Reading a nanobody interface, swap by swap

The target is an Lrp/AsnC family transcriptional regulator from a Candidatus Woesearchaeota archaeon: MLTEKEEILLKHLRLDSRKSLAKISKETNIPVSTLFDLLKRLENKVINKHTSLMDFSKIGYGLKMIFAITTKDKNTMKEFLIKNPSVNTVSSSINNCDFHVECIFKDMKEMSVFKESLEELELTNLEETFIVDELKKEGINI

The starting binder is a nanobody of 114 residues: QVQLVESGGGLVQVGGSLRLSCVVSGSTTSLLKMGWYRQAPGKRREMVADIFLSGKTNYAGSVKGRFTISRDNAKKTSYLQMNNVKPEDTGVYYCRLLDFLPYWGQGTQVTVSS

Co-folded model of the target and the binder:
């Protein structure tokens, strides 16, 4: 359960993670030392990591796809997906597929190699979605 | 770098036996699936056998009962035991590794003679 001050700090960081604690302190009237201690605690609890959101197409990764994967061997497929360098996000799911996977590729050749690998891993169903544009990402604020 | 080195190919008489080996070197994680493919002259490369980390095996119908695939995870090695070989088994045999990326070996020639 988040305290009121923890929630306030997280709301600011979810909007702009490079915002200084001094600026947050000025806007919230919470002392900088308090914000620093809260941040260190949150980094050991609810903050999994700090990272940057990127436009991968601007660095040569212009092909984004979502795969819905069903397999006879979930454990082998899971290990492959977690470690494969083209997989940006993988989730286990229920109902319609075993894994929901976001991949980012340089080109169709990389995508073809990835799909061939899936077919070698007891694949029983594969639904492919080409992503035209990502309209909103990381948009939840608390 | 990951490298796959095949050995054990050569000339074998019809009905004879041959054992192929593939040693994987370099930075790998799990060796999820190891396998053997072959390519006869004028034909496409075809799967012969594969073996998952779990030990599950698959074989092409043309080699079932004659070929056996196995693996030694400590040595990062797969083996293809070829028994009762036939002329149609002639070709280049390629080691394949699927870890988190796919890899191919350079191939080793198997020639079945009468």
């Amino acid at each position: 359960m988040l305290t009121e001050k923890e929630e306030i700090l997280l709301k600011h960081l979810r909007l702009d993670s490079r915002k200084s604690l001094a600026k947050i302190s000025k806007e919230t009237n919470i002392p900088v030392s308090t914000l620093f201690d809260l941040l260190k605690r949150l980094e050991n609890k609810v903050i999994n990591k700090h990272t940057s959101l990127m436009d991968f197409s601007k660095i040569g990764y212009g092909l984004k796809m979502i795969f819905a994967i069903t397999t006879k061997d979930k454990n082998t497929m899971k290990e492959f997906l977690i470690k494969n360098p083209s997989v940006n996000t993988v989730s286990s799911s229920i109902n319609n597929c075993d894994f929901h996977v976001e991949c980012i590729f340089k080109d169709m050749k990389e995508m073809s190699v990835f799909k061939e690998s899936l077919e070698e891993l007891e694949l029983t169903n594969l639904e492919e979605t080409f992503i035209v544009d990502e309209l909103k990402k990381e948009g939840i604020n608390i | 770098q990951v490298q796959l080195v095949e050995s054990g190919g050569g000339l074998v008489q019809v009905g004879g036996s041959l054992r192929l080996s593939c040693v994987v070197s370099g930075s790998t994680t799990s060796l999820l699936k190891m396998g053997w493919y072959r390519q006869a002259p004028g034909k496409r490369r075809e799967m012969v056998a594969d073996i998952f980390l779990s030990g599950k095996t698959n074989y092409a119908g043309s080699v079932k009962g004659r070929f056996t695939i196995s693996r030694d995870n400590a040595k990062k090695t797969s083996y293809l035991q070829m028994n009762n070989v036939k002329p149609e088994d002639t070709g280049v045999y390629y080691c394949r590794l699927l870890d988190f990326l796919p890899y191919w070996g350079q191939g080793t020639q198997v020639t079945v003679s009468s």

Residues are numbered sequentially along each chain, without an antibody numbering scheme. The target site mixes acidic Glu79, Glu120 and Glu122 with hydrophobic Phe80 and Leu121. Of the nanobody's binding loops, CDR1 reaches Glu79, Phe80 and Glu120, CDR2 lies against Thr76, Leu121 and Glu122, and CDR3 spans from Lys83 to Glu120. All structures and binding changes here are computed by a prediction model, not measured. Each round starts from the working design, the best so far.

In round one, is the variant with Asn58Lys, Asp99Gln and Leu101Phe an improvement or a regression over the start?

Prediction: a large regression. In the starting binder, Asn58 of CDR2 grazes target Glu122, while in CDR3 Asp99 grazes Phe80 and Leu101 rests on Pro85. The variant cannot be placed reliably on the target, and these modest contacts do not reveal which swap is responsible.

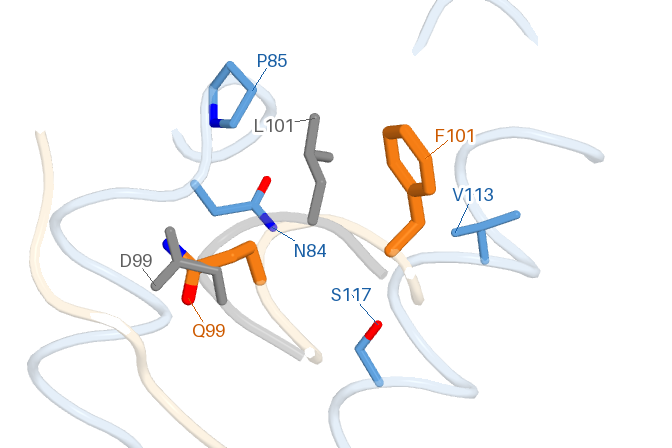
Leu101Phe and Asp99Gln near target Asn84, Pro85, Val113 and Ser117, with old side chains gray, new ones orange and target residues blue. Each close-up shows one of several predicted models, with close polar atoms joined by dashes; the discussion ignores those that don't recur across predictions.

Suppose you are deciding whether to order Thr28Val with Lys56Leu. Does it bind better or worse than the working design?

Prediction: better, and both swaps carry forward. Binder position 28, in CDR1, has no steady target contact before or after. In CDR2, Lys56 gives up a salt bridge with target Glu122, and leucine lies against Asp73 and Glu122 instead. Nearby, binder Leu53 gains contact with Glu79, and Ser54 gains hydrogen bonds to Asp73 and Thr76, though some contacts elsewhere disappear. A better seated CDR2 may outweigh the lost charge pair, but neither swap is tested alone.

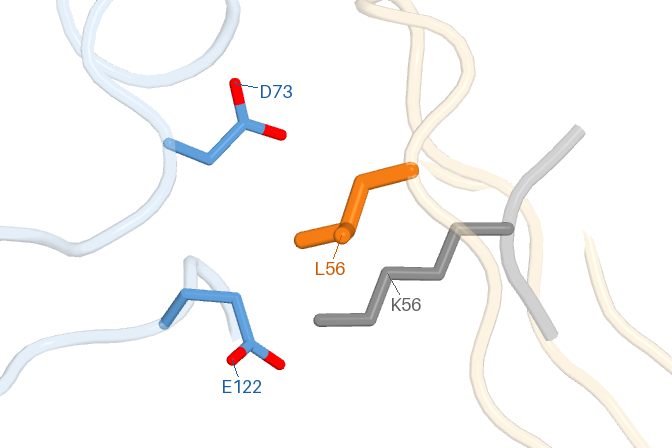
Lys56Leu beside target Asp73 and Glu122.

Could you say whether Ser54Val with Leu98Ile improves affinity?

Prediction: no, affinity drops sharply, and no dependable bound arrangement emerges. Binder Ser54 hydrogen bonds to target Asp73 and Thr76, and Leu98 in CDR3 sits against Glu120 and Leu121. Valine removes a hydroxyl, and both new side chains branch close to the backbone, so either lost bonding or crowding could be at fault.

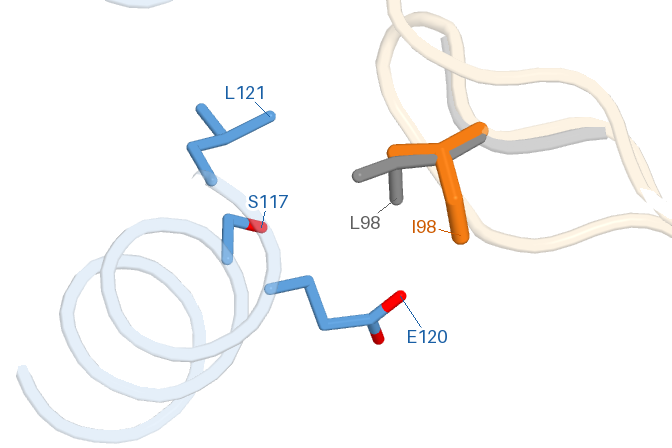
Leu98Ile, overlaid on the earlier pose, with target Ser117, Glu120 and Leu121.

What is your call on Phe52Leu: keep, cut or indifferent?

Prediction: keep; binding improves, and Leu52 joins the working design. This CDR2 residue retains its contacts with target Leu121 and Glu122 and adds Thr76, although binder Leu56 slips off Asp73. The smaller, more flexible hydrophobe seems to fit here better than a flat ring.

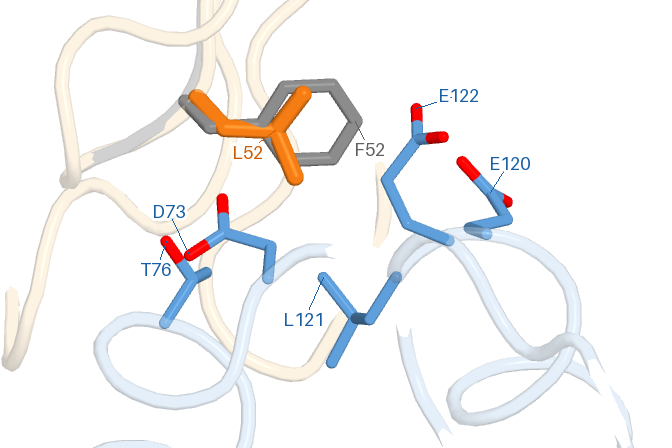
Phe52Leu among target Asp73, Thr76, Leu121 and Glu122.

Does binding survive Ser54His intact?

Prediction: no, it weakens greatly. Histidine leans on target Asn75 and Thr76, but serine's hydrogen bond to Asp73 and the backbone bond to Thr76 are gone. Binder Leu53 also leaves Thr76, and binder Asp50 comes near the similarly charged target Glu122. Position 54 appears to need a small hydrogen bonding side chain more than added bulk.

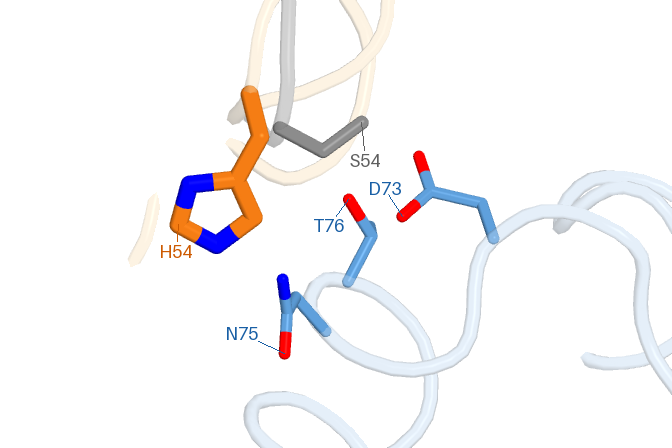
Ser54His beside target Asp73, Asn75 and Thr76.

Is the combination of Ser30Asn, Leu53Phe and Ser54Lys an improvement or a regression?

Prediction: a severe regression, with no trustworthy placement on the target. In the working design, Ser30 of CDR1 hydrogen bonds to target Glu79, and Leu53 covers Thr76 and Glu79. Lysine at 54 might look attractive beside acidic Asp73, but it is much longer than serine. Losing that serine is a plausible cause, though all three swaps add bulk.

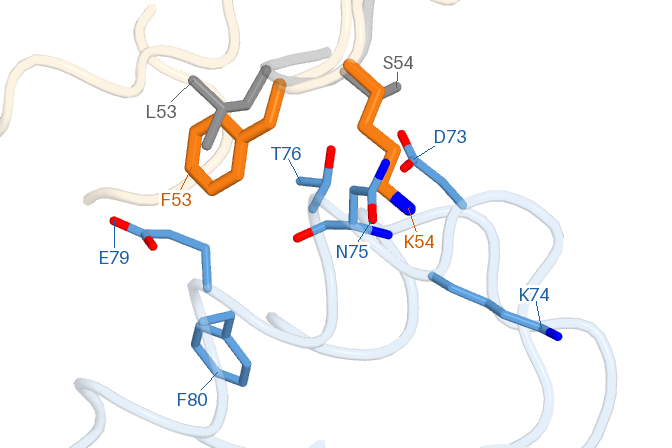
Leu53Phe and Ser54Lys, overlaid on the earlier pose, with target Asp73, Thr76 and Glu79.

If you order Phe100Leu, should you expect better or worse binding?

Prediction: neither; it is about the same, so Phe100 stays. Either side chain at this CDR3 position lies against target Phe80, Lys83 and Asn84. This suggests that a sizeable hydrophobe is enough, with or without an aromatic ring.

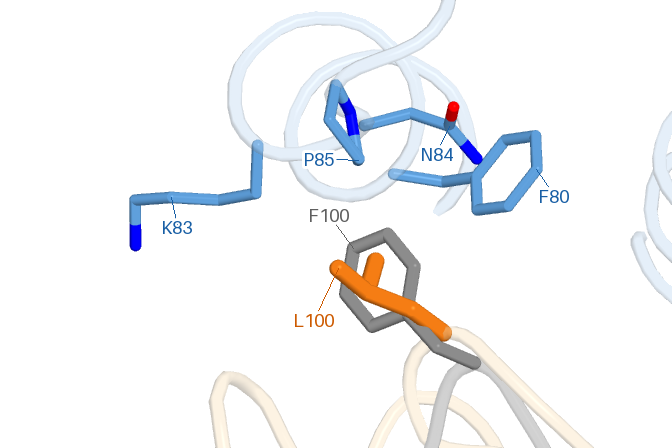
Phe100Leu against target Phe80, Lys83, Asn84 and Pro85.

Can you tell whether Thr29His with Lys33Pro improves affinity?

Prediction: no, affinity falls steeply, and the binder's position becomes uncertain. Both swaps are in CDR1. Thr29 only brushes target Lys83, whereas Lys33 forms a salt bridge with Glu120 and hydrogen bonds to its backbone. Proline can do neither and restricts the loop, making it the likelier, though unproven, cause.

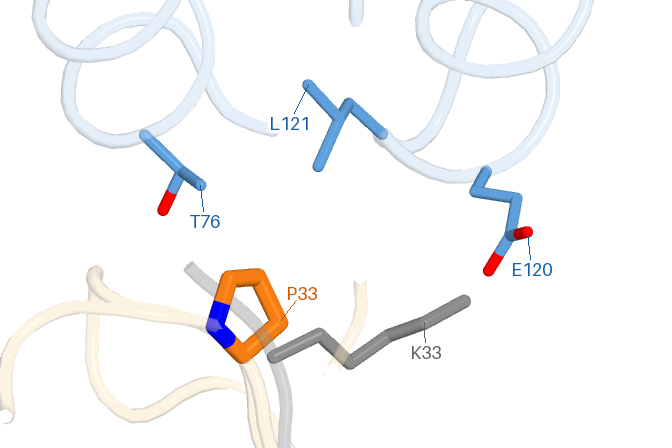
Lys33Pro, overlaid on the earlier pose, with target Thr76, Glu120 and Leu121.

Keep, cut or indifferent: how do you judge Arg96Val, Leu98Pro and Phe100Leu together?

Prediction: cut; binding worsens greatly, and no reliable complex is found. Valine cannot reproduce the salt bridge from binder Arg96 to target Glu120, and proline may distort CDR3 where Leu98 meets that same glutamate. Because Phe100Leu alone is tolerated, suspicion falls on the other two.

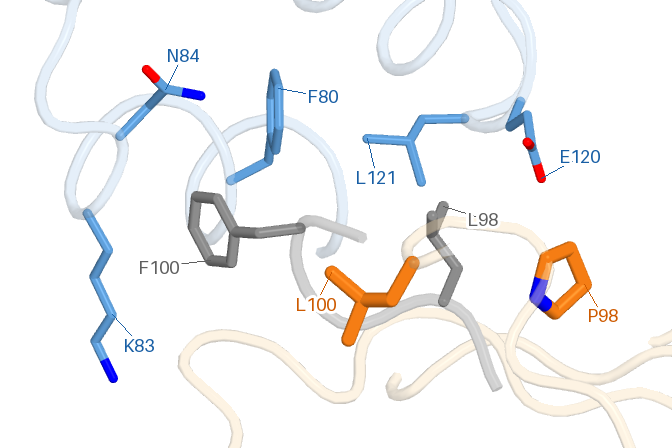
Phe100Leu and Leu98Pro, overlaid on the earlier pose, with target Phe80, Lys83, Glu120 and Leu121.

Does binding come through Thr29Gln and Arg96Asp intact?

Prediction: no, it weakens drastically, leaving no clear binding arrangement. Binder Thr29 has only a glancing contact with target Lys83 to lose. Aspartate at 96, however, puts a negative charge where arginine pairs with target Glu120, so repulsion is a reasonable guess at the cause.

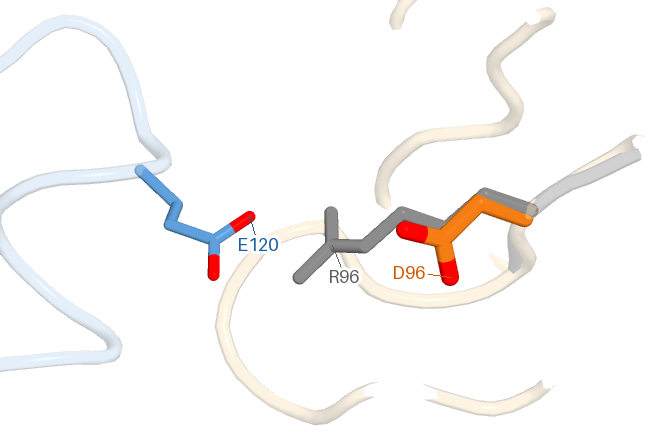
Arg96Asp, overlaid on the earlier pose, with target Glu120.

In terms of binding, is Leu53Pro an improvement or a regression?

Prediction: a large regression; this swap alone leaves the binder without a convincing placement. Leu53 lies across target Thr76 and Glu79. Proline offers less reach and constrains the backbone, which may also disturb the hydrogen bonds of neighboring binder Ser54.

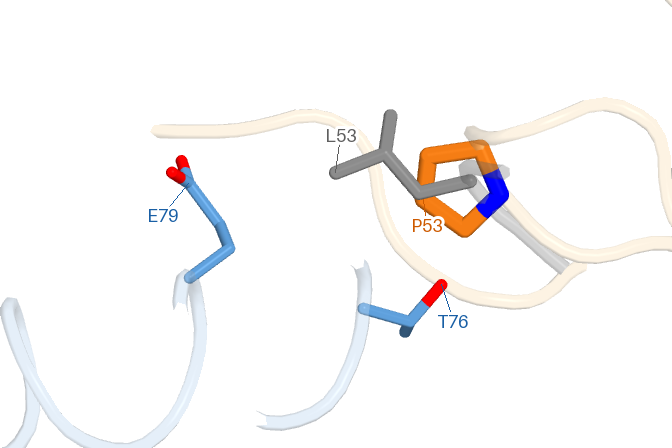
Leu53Pro, overlaid on the earlier pose, with target Thr76 and Glu79.

You are weighing an order for Leu56Gln, Leu98Arg and Phe100Val together. Does this variant bind better or worse?

Prediction: far worse. Binder Gln56 adds a hydrogen bond to target Glu122, and Arg98 bonds to Ser117 and forms a salt bridge with Glu120. Yet Val100 no longer reaches target Phe80, and binder Leu52 loses Leu121. The new polar bonds apparently fail to make up for lost hydrophobic contact, though no one swap can be blamed.

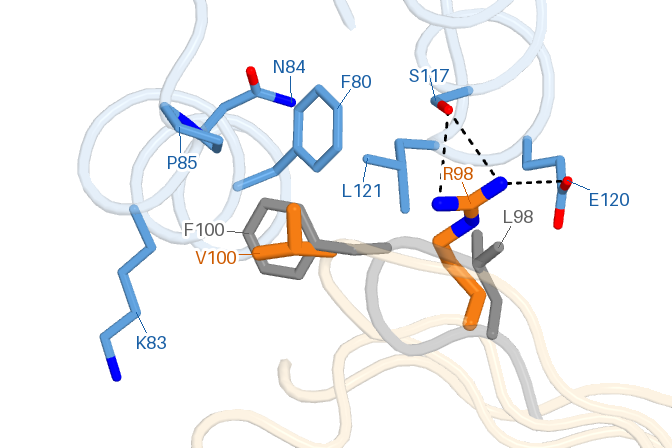
Phe100Val and Leu98Arg near target Phe80, Lys83, Ser117 and Glu120.

Would you say that Thr29Val with Leu53Tyr improves affinity?

Prediction: no, affinity is about steady, and neither swap is adopted. Binder Val29 makes fuller contact with target Lys83. Tyr53 keeps leucine's contacts with Thr76 and Glu79 and adds a hydrogen bond to Glu79, while binder Leu32 loses Thr76. Gains and losses may simply cancel.

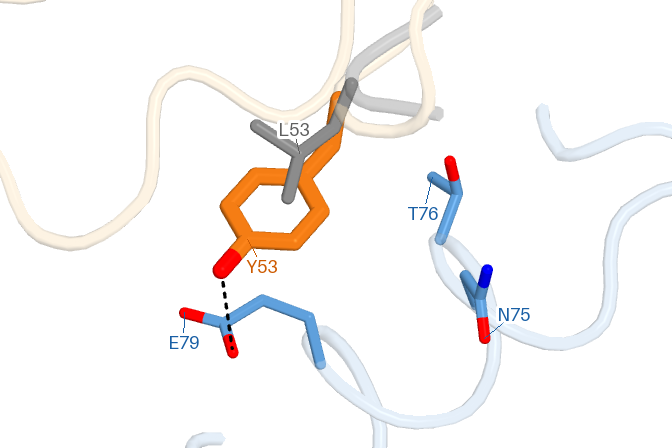
Leu53Tyr beside target Asn75, Thr76 and Glu79.

Make a call on Thr57Ile, Arg96Tyr and Leu98Trp: keep, cut or indifferent?

Prediction: keep; binding improves, and all three enter the working design. Position 57 in CDR2 has no steady target contact either way. Tyr96 replaces the salt bridge to target Glu120 with a hydrogen bond. Where Leu98 rests only on Glu120, tryptophan spreads across Phe80, Ser117, Glu120 and Leu121. Binder Ser30 also gains a hydrogen bond to Lys83, and Leu52 and Leu56 reach Asp73. The broad ring covering hydrophobic surface is an appealing explanation, but its share is not isolated.

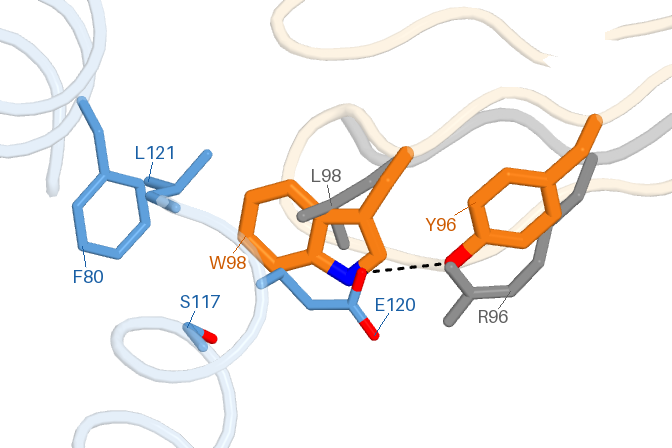
Leu98Trp and Arg96Tyr with target Phe80, Ser117, Glu120 and Leu121.

Does binding stay intact through Leu52Phe and Leu56Pro?

Prediction: no, it weakens. Binder Phe52 holds target Leu121 and Glu122 but loses Asp73 and Thr76, while Pro56 holds Asp73 but loses Glu122. This agrees with the earlier preference for leucine at 52, although proline may contribute too.

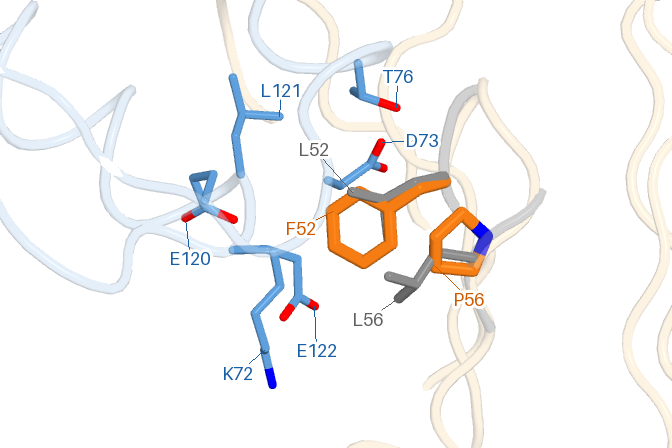
Leu52Phe and Leu56Pro among target Asp73, Thr76, Leu121 and Glu122.

Is Leu56Ala an improvement or a regression over the working design?

Prediction: a regression. Alanine still touches target Asp73 but falls short of Glu122, and new hydrogen bonding from binder Ser54 to Thr76 does not compensate. Leucine probably helps by laying its longer side chain along the carbon portions of both acidic residues.

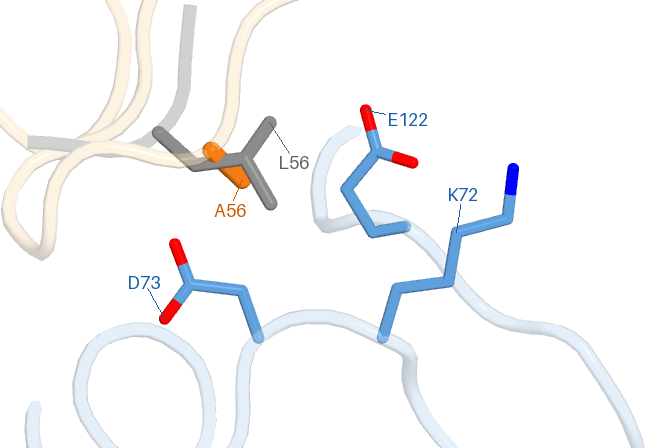
Leu56Ala beside target Lys72, Asp73 and Glu122.

Before ordering Leu56Trp, Tyr96Leu and Phe100Ser together, would you expect better or worse binding?

Prediction: much worse, with no credible bound arrangement. Tryptophan may crowd target Asp73 and Glu122, leucine cannot supply tyrosine's hydrogen bond to Glu120, and serine has little surface to offer Phe80, Lys83 and Asn84. Any of these could contribute.

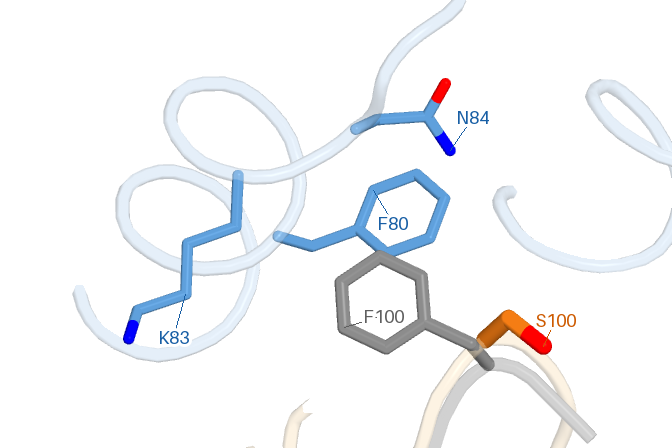
Phe100Ser near target Phe80, Lys83 and Asn84.

The best design overall comes from round fourteen and is predicted to bind far better than the start, with a confidently modelled interface. It carries Thr28Val, Phe52Leu, Lys56Leu, Thr57Ile, Arg96Tyr and Leu98Trp.

Its sequence is: QVQLVESGGGLVQVGGSLRLSCVVSGSVTSLLKMGWYRQAPGKRREMVADILLSGLINYAGSVKGRFTISRDNAKKTSYLQMNNVKPEDTGVYYCYLWDFLPYWGQGTQVTVSS

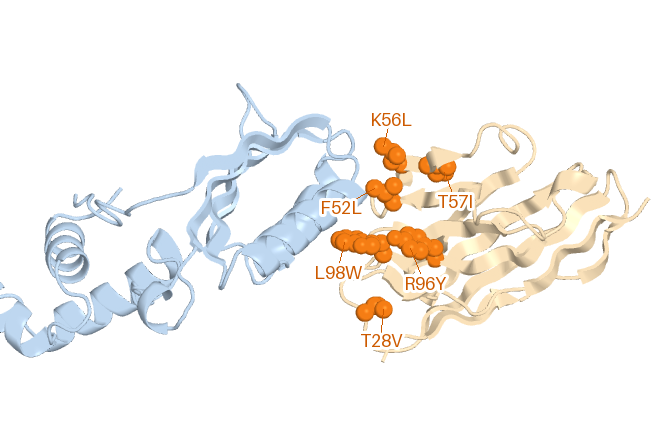
The whole final complex, with the target pale blue, the binder pale orange and side chains that differ from the start as orange spheres.

Against this target, the predictions favor a binder that covers Phe80 and Leu121 while offering polar partners to the surrounding acids. In CDR3, that means a broad hydrophobe such as tryptophan at 98, alongside a hydrogen bond donor at 96 that reaches target Glu120, with phenylalanine or leucine at 100. In CDR2, they favor leucine at 52 and 56, leucine or tyrosine at 53, and a small serine at 54 bonding to target Asp73 and Thr76. In CDR1, the favored designs retain Ser30 against target Glu79, Leu32 against Phe80 and Lys33 paired with Glu120.

Single swaps argue against phenylalanine at binder position 52, proline at 53, histidine at 54 and alanine at 56. With less certainty, combined swaps warn against other replacements for Ser54, proline at other contact positions, acidic or purely aliphatic residues at 96, and small residues at 100. An added salt bridge is no guarantee of better predicted binding, especially when hydrophobic contact is lost along the way.